Design review of a nanobody against UPF0235 protein ENI68_04025

The target was UPF0235 protein ENI68_04025 from Gammaproteobacteria.

Target sequence: MTGATFYYWQGKTLVLRLHVQPRASRDEFCGLYGDSLKVRITAPPADGKANRHLRKYLATVFQVPTSRVNLLRGASSRSKQFTIENPRQLPGAIQPPNLKPRA

Starting nanobody (VHH), numbered sequentially along the chain: EVQLLESGGGEVQPGGSLRLSCAASGFTVSSSYMSWYRQAPGKQREWVSTIESDGSIYYAESVKGRFTISRDNAKNTLYLQMSSLRAEDTAVYYCAKFDFEGGPFTLDIKTYWGQGTLVTVKP

Computed backbone of the complex, before any changes:
Amino acid sequence: MTGATFYYWQGKTLVLRLHVQPRASRDEFCGLYGDSLKVRITAPPADGKANRHLRKYLATVFQVPTSRVNLLRGASSRSKQFTIENPRQLPGAIQPPNLKPRA
Amino acid sequence: EVQLLESGGGEVQPGGSLRLSCAASGFTVSSSYMSWYRQAPGKQREWVSTIESDGSIYYAESVKGRFTISRDNAKNTLYLQMSSLRAEDTAVYYCAKFDFEGGPFTLDIKTYWGQGTLVTVKP
Repeated sequence: MTGATFYYWQGKTLVLRLHVQPRASRDEFCGLYGDSLKVRITAPPADGKANRHLRKYLATVFQVPTSRVNLLRGASSRSKQFTIENPRQLPGAIQPPNLKPRA
Repeated sequence: EVQLLESGGGEVQPGGSLRLSCAASGFTVSSSYMSWYRQAPGKQREWVSTIESDGSIYYAESVKGRFTISRDNAKNTLYLQMSSLRAEDTAVYYCAKFDFEGGPFTLDIKTYWGQGTLVTVKP
């Protein structure tokens, strides 16, 4: 039984709720923040730099092109949601989608 | 061995109050990431509140202003004070401990759950 509420699936698209700490010494997942996954990134917070950096970082983690990683909410907020289409790799705390069997 | 034992659930009228307790053993509550979750019948488990090792506290929007998370380090116990209870607060409430191992490409979460305590808000 996982207690993780920082993600959900829409078909094969992963939706992540993130709490972002910019200007860190390295990019890394670093815990939970309520119902969000806490993530540190090296980018500064201003003018979309954090969002562009996150897009690239998440694309690397989930092994997809950056075009499959999109900001859903929180362009100017530390609380952000990203979508990742059909990720090729999942960190251990994220379970694959539970697709319905055919009736 | 990590153990979590919830207590304090019961039946209560709307607008009433209850205090839930989570007695912990095998680890120190004050140095841990601790949360309350709840699960109503037929619904997914829902995050309620968190207290981090550094004392930072967070609440789900649905409970802000009505619920208070706290801990007693001497008793190694986590609490949830619930007030202004509503029918939608009816659920089994779970205490949880989370251990994290993160990194640039790694996120492992070890989760420990209690067995839960039932809260029923009746008309």

Every structure and binding outcome described here came from computation, and none was measured in an experiment.

The first candidate carried F105L in CDR3, where the phenylalanine rested against T60 and V61 of a target helix. In predicted binding, it was neither a gain nor a loss relative to the parent, here the starting design. Leucine kept only the V61 contact, suggesting that the ring's reach to T60 mattered little. F105 was retained.

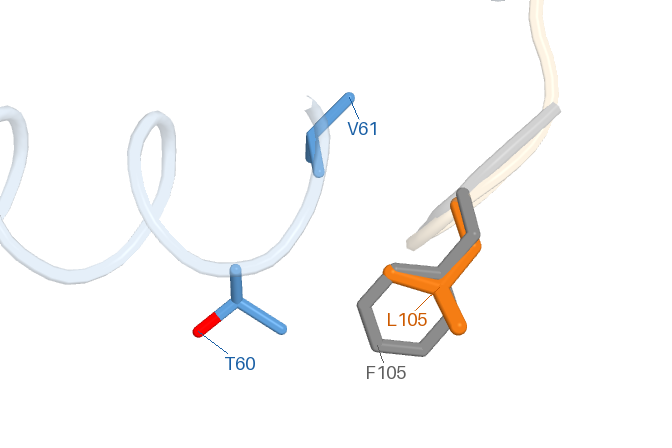
F105L beside target T60 and V61, with the old side chain in gray, the new one in orange and target residues in blue. Dashes in these pictures mark polar contacts in a single prediction; the description keeps to bonds found in a majority of the models.

Y58F/G102Q changed a CDR2 tyrosine that lay against target Y33 and a CDR3 glycine that grazed target F29. The pair was computed to be strongly unfavorable and was dropped. No reliable bound arrangement emerged. A side chain at 102 may have strained the loop, but the loss of the tyrosine hydroxyl could not be ruled out.

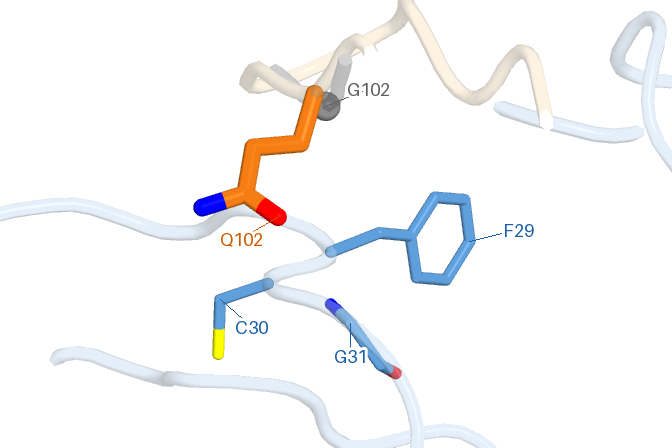
G102Q with target F29, C30 and G31.

F105P/T106N altered adjacent CDR3 residues, the first contacting target T60 and V61, the second just brushing target F29. These substitutions greatly weakened predicted binding, and the parent stood. The binder could not be placed with confidence. Since leucine had been tolerated at 105, proline's backbone restriction was a plausible cause, although T106N may have contributed.

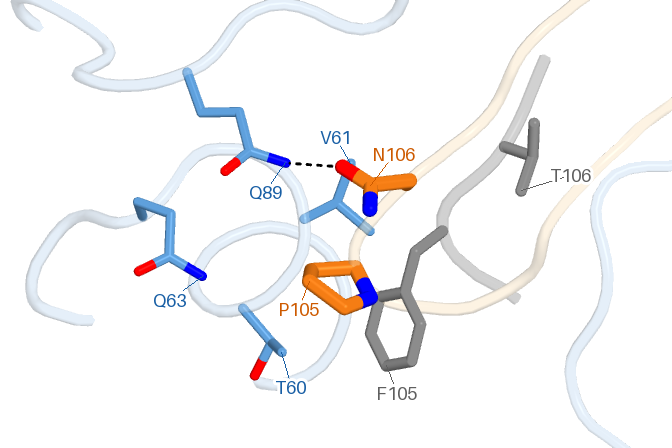
F105P/T106N with target T60, V61, Q63 and Q89.

L107Y/I109V came next, also in CDR3. L107 sat among target F6, F29, L37, P91 and A93 and made backbone hydrogen bonds with G92 and A93, while I109 touched target F6 and A93. Under this variant, the modelled interaction was heavily disfavored, with no dependable pose, and it was discarded. Tyrosine may have been too large and polar for that hydrophobic pocket, though its effect was not separated from the shortening at 109.

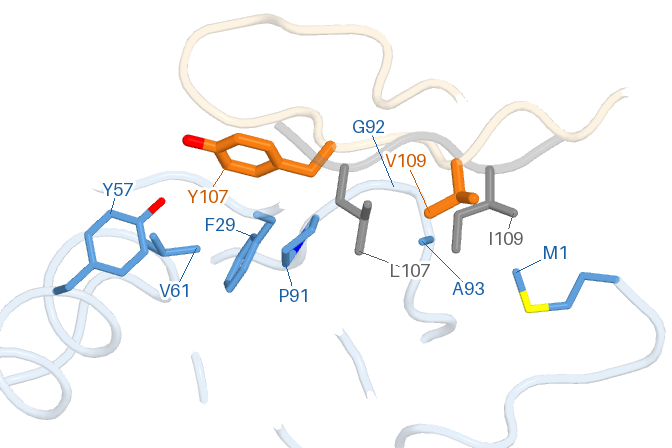
L107Y/I109V with target residues including F29, P91, G92 and A93.

Y33M replaced the binder's CDR1 tyrosine, which leaned on target L32 and hydrogen-bonded to the backbone of target L32 and G34. With this substitution, recognition of the target was predicted to continue essentially unaltered, so the parent was kept. Methionine preserved the L32 contact without the hydrogen bonds, implying that nonpolar contact was the more useful part of this position's role.

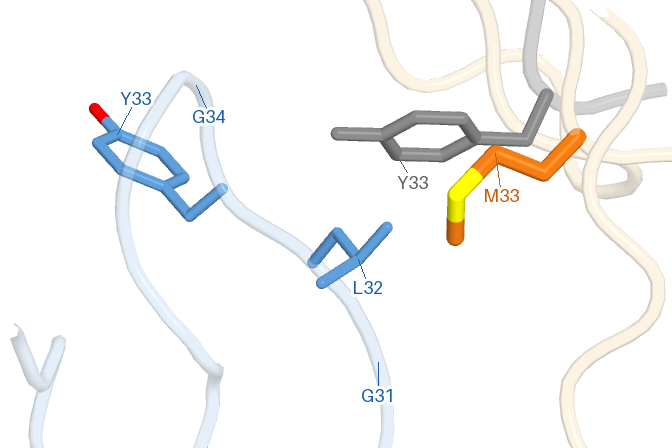
Binder Y33M with target G31, L32, Y33 and G34.

The next candidate was F98L, at a CDR3 position touching target G3 and L32. Relative to the parent, the computed affinity was raised, and this candidate became the new parent. Leucine contacted L32 alone. The smaller side chain may have let its neighbors settle closer to the target: binder F100, which initially touched only target G31, now lay across F29, C30, G31, L32 and L37.

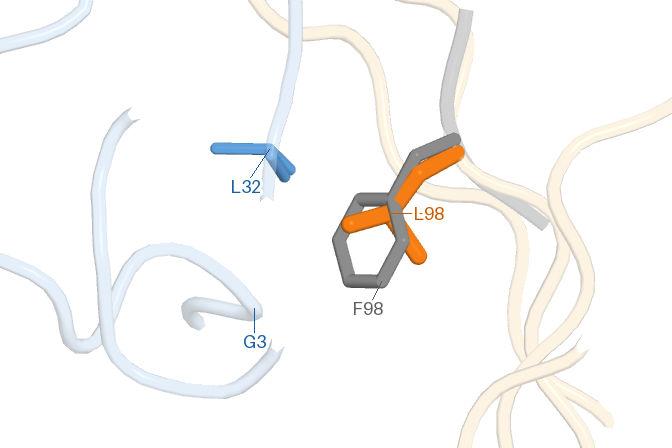
F98L with target G3 and L32.

F100H changed that same CDR3 phenylalanine, spread over the target's strand residues F29 to L32 and L37. In terms of predicted binding, it was a step backward and was not adopted. Histidine hydrogen-bonded to the backbone of target C30 but rested only on C30 and G31, and binder framework residues Y37 and W113 lost their contacts with target G3. The new polar bond apparently could not repay the loss of hydrophobic coverage.

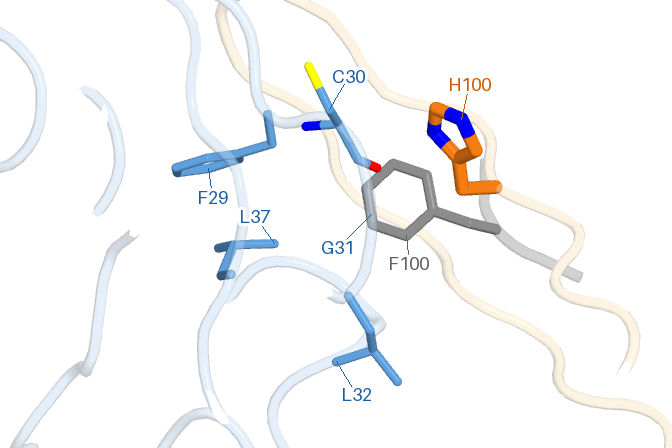
F100H with target F29, C30, G31, L32 and L37.

D108F put an aromatic ring in place of a CDR3 aspartate that only skimmed target G92 and A93. It had no appreciable effect on modelled binding, and D108 stayed. The phenylalanine lay against G92, but a glycine in a target loop probably offered too little nonpolar surface to reward it.

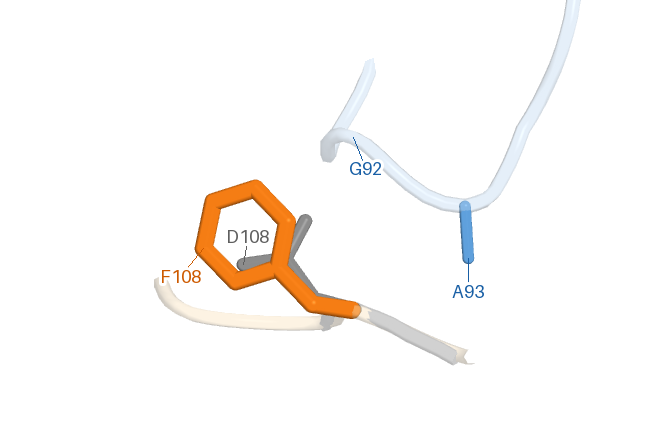
D108F with target G92 and A93.

Y33W enlarged the CDR1 tyrosine, which in this parent contacted target L32 and hydrogen-bonded to its backbone. The substitution weakened predicted binding and was set aside. Tryptophan touched target G31 and L32 but made no hydrogen bond. Methionine had also given up hydrogen bonding, without a penalty, so the bulk or shape of the indole was the likelier problem.

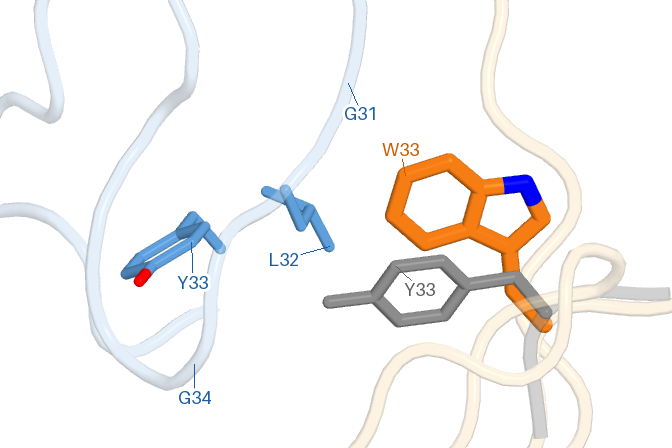
Binder Y33W with target G31, L32, Y33 and G34.

G103R/I109W introduced two large side chains into CDR3. G103 shared a backbone hydrogen bond with target F29, and I109 now contacted target F6, L32 and A93. Under this variant, interaction with the target was expected to be strongly disfavored, and the parent remained. No credible complex was obtained. Arginine may have disturbed the backbone pairing, tryptophan may have crowded the interface, or both.

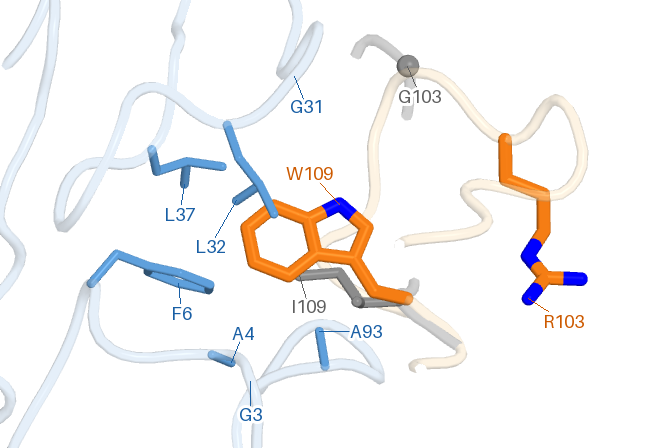
G103R/I109W laid onto the parent's pose, with target residues including F6, G31, L32 and A93.

Y58H/I109L combined a change at the CDR2 tyrosine lying against target Y33 with one at the isoleucine touching target F6, L32 and A93. With both made, recognition was predicted to improve, and the pair was carried forward. H58 kept the contact with target Y33 and added G34, while L109 shifted to target A4. The smaller ring may have fitted closer to the G34 loop, or leucine's branching may have suited the target's N-terminal segment. Neither substitution was tried alone, so neither could take the credit.

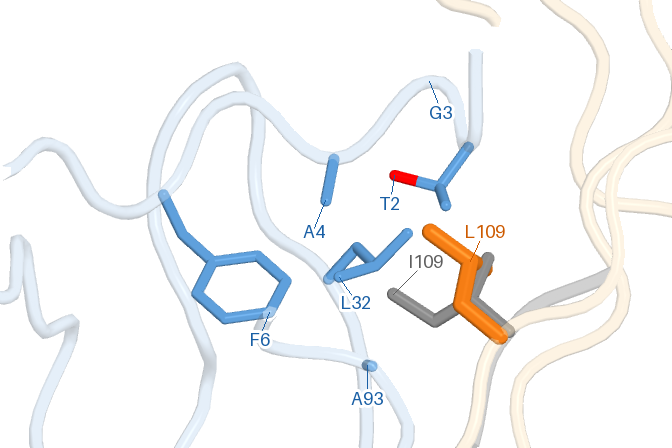
I109L with target T2, G3, A4, F6, L32 and A93.

In Y33V/F100Y, both of the original binder residues touched target L32, and F100 also covered target F29, C30, G31 and L37. Relative to the parent, the computed affinity was sharply lowered, and the candidate was rejected. Its placement on the target was uncertain. A hydroxyl at 100 may have been unwelcome on that hydrophobic patch, consistent with the histidine result, but valine may also have been too short at 33.

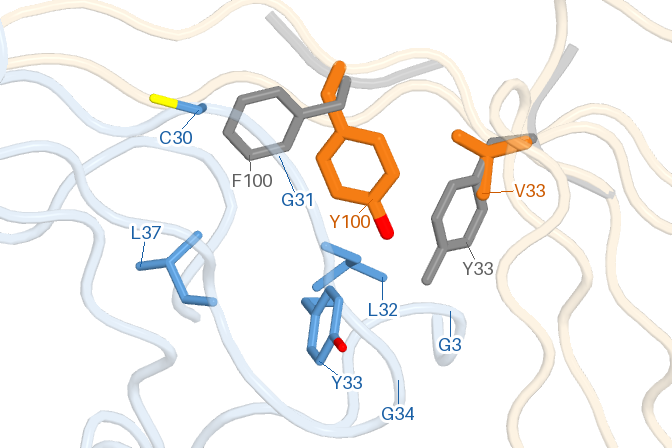
Binder Y33V/F100Y with target residues including C30, G31, L32 and L37.

S56F replaced a CDR2 serine that had no consistent contact with the target. In terms of predicted binding, it was an improvement over the parent and took its place. The phenylalanine settled against target Y33, which binder H58 also touched. The gain probably came from covering more of that aromatic side chain from a position previously unused.

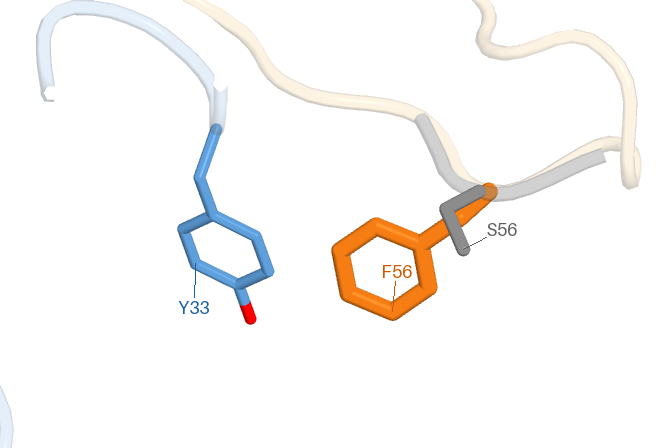
S56F with target Y33.

E52K reversed the charge of a CDR2 glutamate. It had formed a salt bridge with target K38 in the starting design, but in this parent it only grazed target L32, Y33 and K38. The substitution was modelled as highly unfavorable and was not kept. Lysine found no stable partner, binder Y37 no longer rested against target G3, and binder H58 lost target G34. Repulsion from K38 was a likely cause, since like charges can repel without close contact.

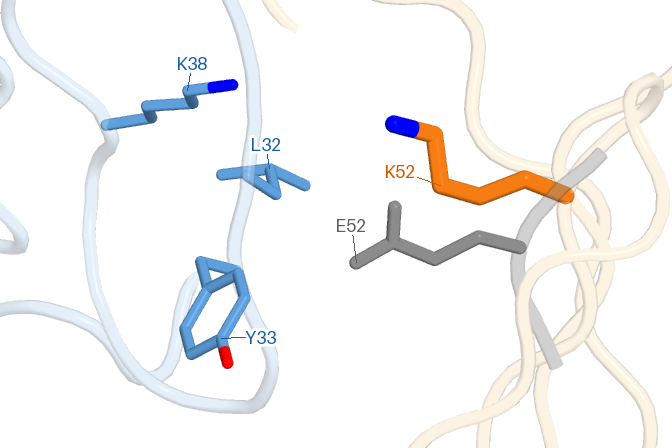
E52K with target L32, Y33 and K38.

L98V shortened the CDR3 leucine that rested on target L32. This weakened computed binding, so leucine stayed. Valine scarcely reached L32, and new contacts from binder L109 to target L32 and A93 did not make up the difference. Together with F98L, the result suggested a preferred size at 98, with phenylalanine too bulky and valine too short.

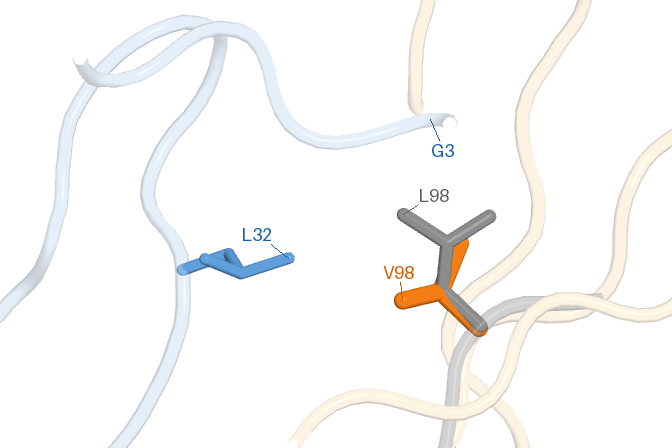
L98V with target G3 and L32.

F100S removed the CDR3 ring covering target F29 to L32 and L37. Under this variant, the predicted interaction was severely disfavored, and F100 was retained. No trustworthy pose remained to inspect. A small polar side chain presumably left the hydrophobic patch uncovered, a more extreme form of the loss seen with histidine.

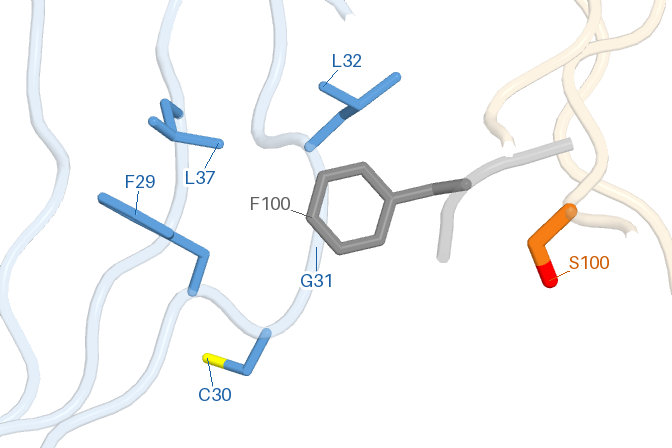
F100S laid onto the parent's pose, with target F29, C30, G31, L32 and L37.

G103P replaced the CDR3 glycine whose backbone paired with that of target F29. With this substitution, recognition was expected to deteriorate greatly, and the parent was unchanged. The complex could not be modelled confidently. Proline lacks an amide hydrogen and cannot adopt many of glycine's conformations, so it probably broke the pairing or distorted the loop. A need for glycine would also fit the earlier candidate containing G103R.

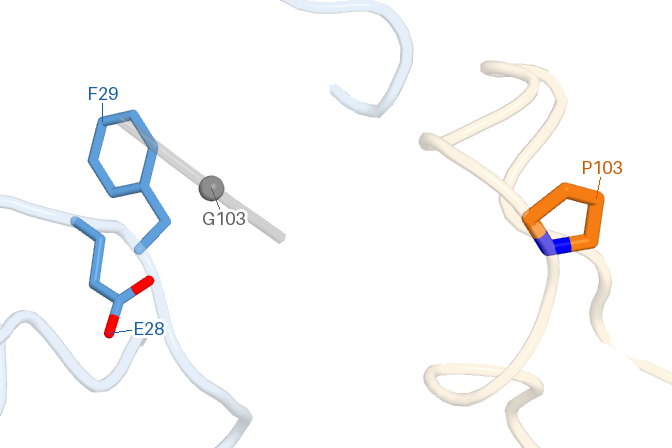
G103P laid onto the parent's pose, with target E28 and F29.

The best design overall carried S56F/Y58H/F98L/I109L. Its predicted binding was far better than that of the starting design, although confidence in the modelled interface was only moderate.

Final sequence: EVQLLESGGGEVQPGGSLRLSCAASGFTVSSSYMSWYRQAPGKQREWVSTIESDGFIHYAESVKGRFTISRDNAKNTLYLQMSSLRAEDTAVYYCAKLDFEGGPFTLDLKTYWGQGTLVTVKP

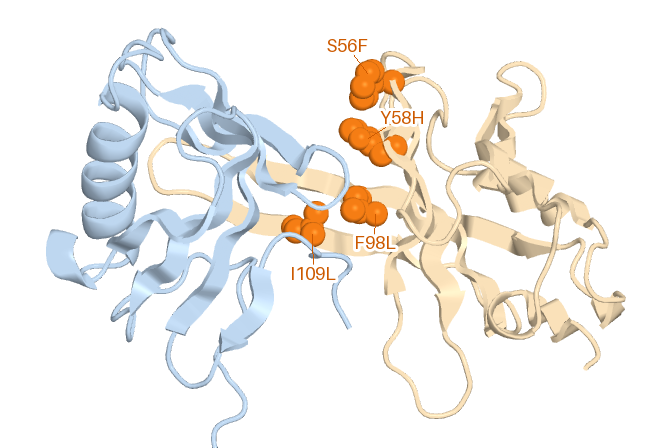
The whole final complex, with the target in pale blue, the binder in pale orange and side chains that differ from the start as orange spheres.

The predictions favored a binder whose CDR3 covered the target's hydrophobic surface with closely sized nonpolar side chains: phenylalanine at 100 across target F29 to L32 and L37, leucine at 98 against target L32, and leucine at 107 in the pocket lined by target F6, F29, L37, P91, A93 and I94. Backbone hydrogen bonds from binder G103, P104 and L107 accompanied that packing. In CDR2, they favored phenylalanine at 56 against target Y33, while H58 and the CDR3 residue L109 were supported only as a pair. Binder framework residues Y37, R45, W47 and W113 contacted the target's N-terminal segment and G34 loop but were never varied.

There was some latitude in the binder, which tolerated methionine at 33, leucine at 105 and phenylalanine at 108 without gaining from them. The predictions argued against histidine or serine at 100, valine at 98, tryptophan at 33, proline at 103 and a positive charge at 52 near target K38. On the weaker evidence of paired substitutions, they also favored keeping glycine at 102, avoiding proline at 105 and keeping large aromatic side chains out of 107 and 109.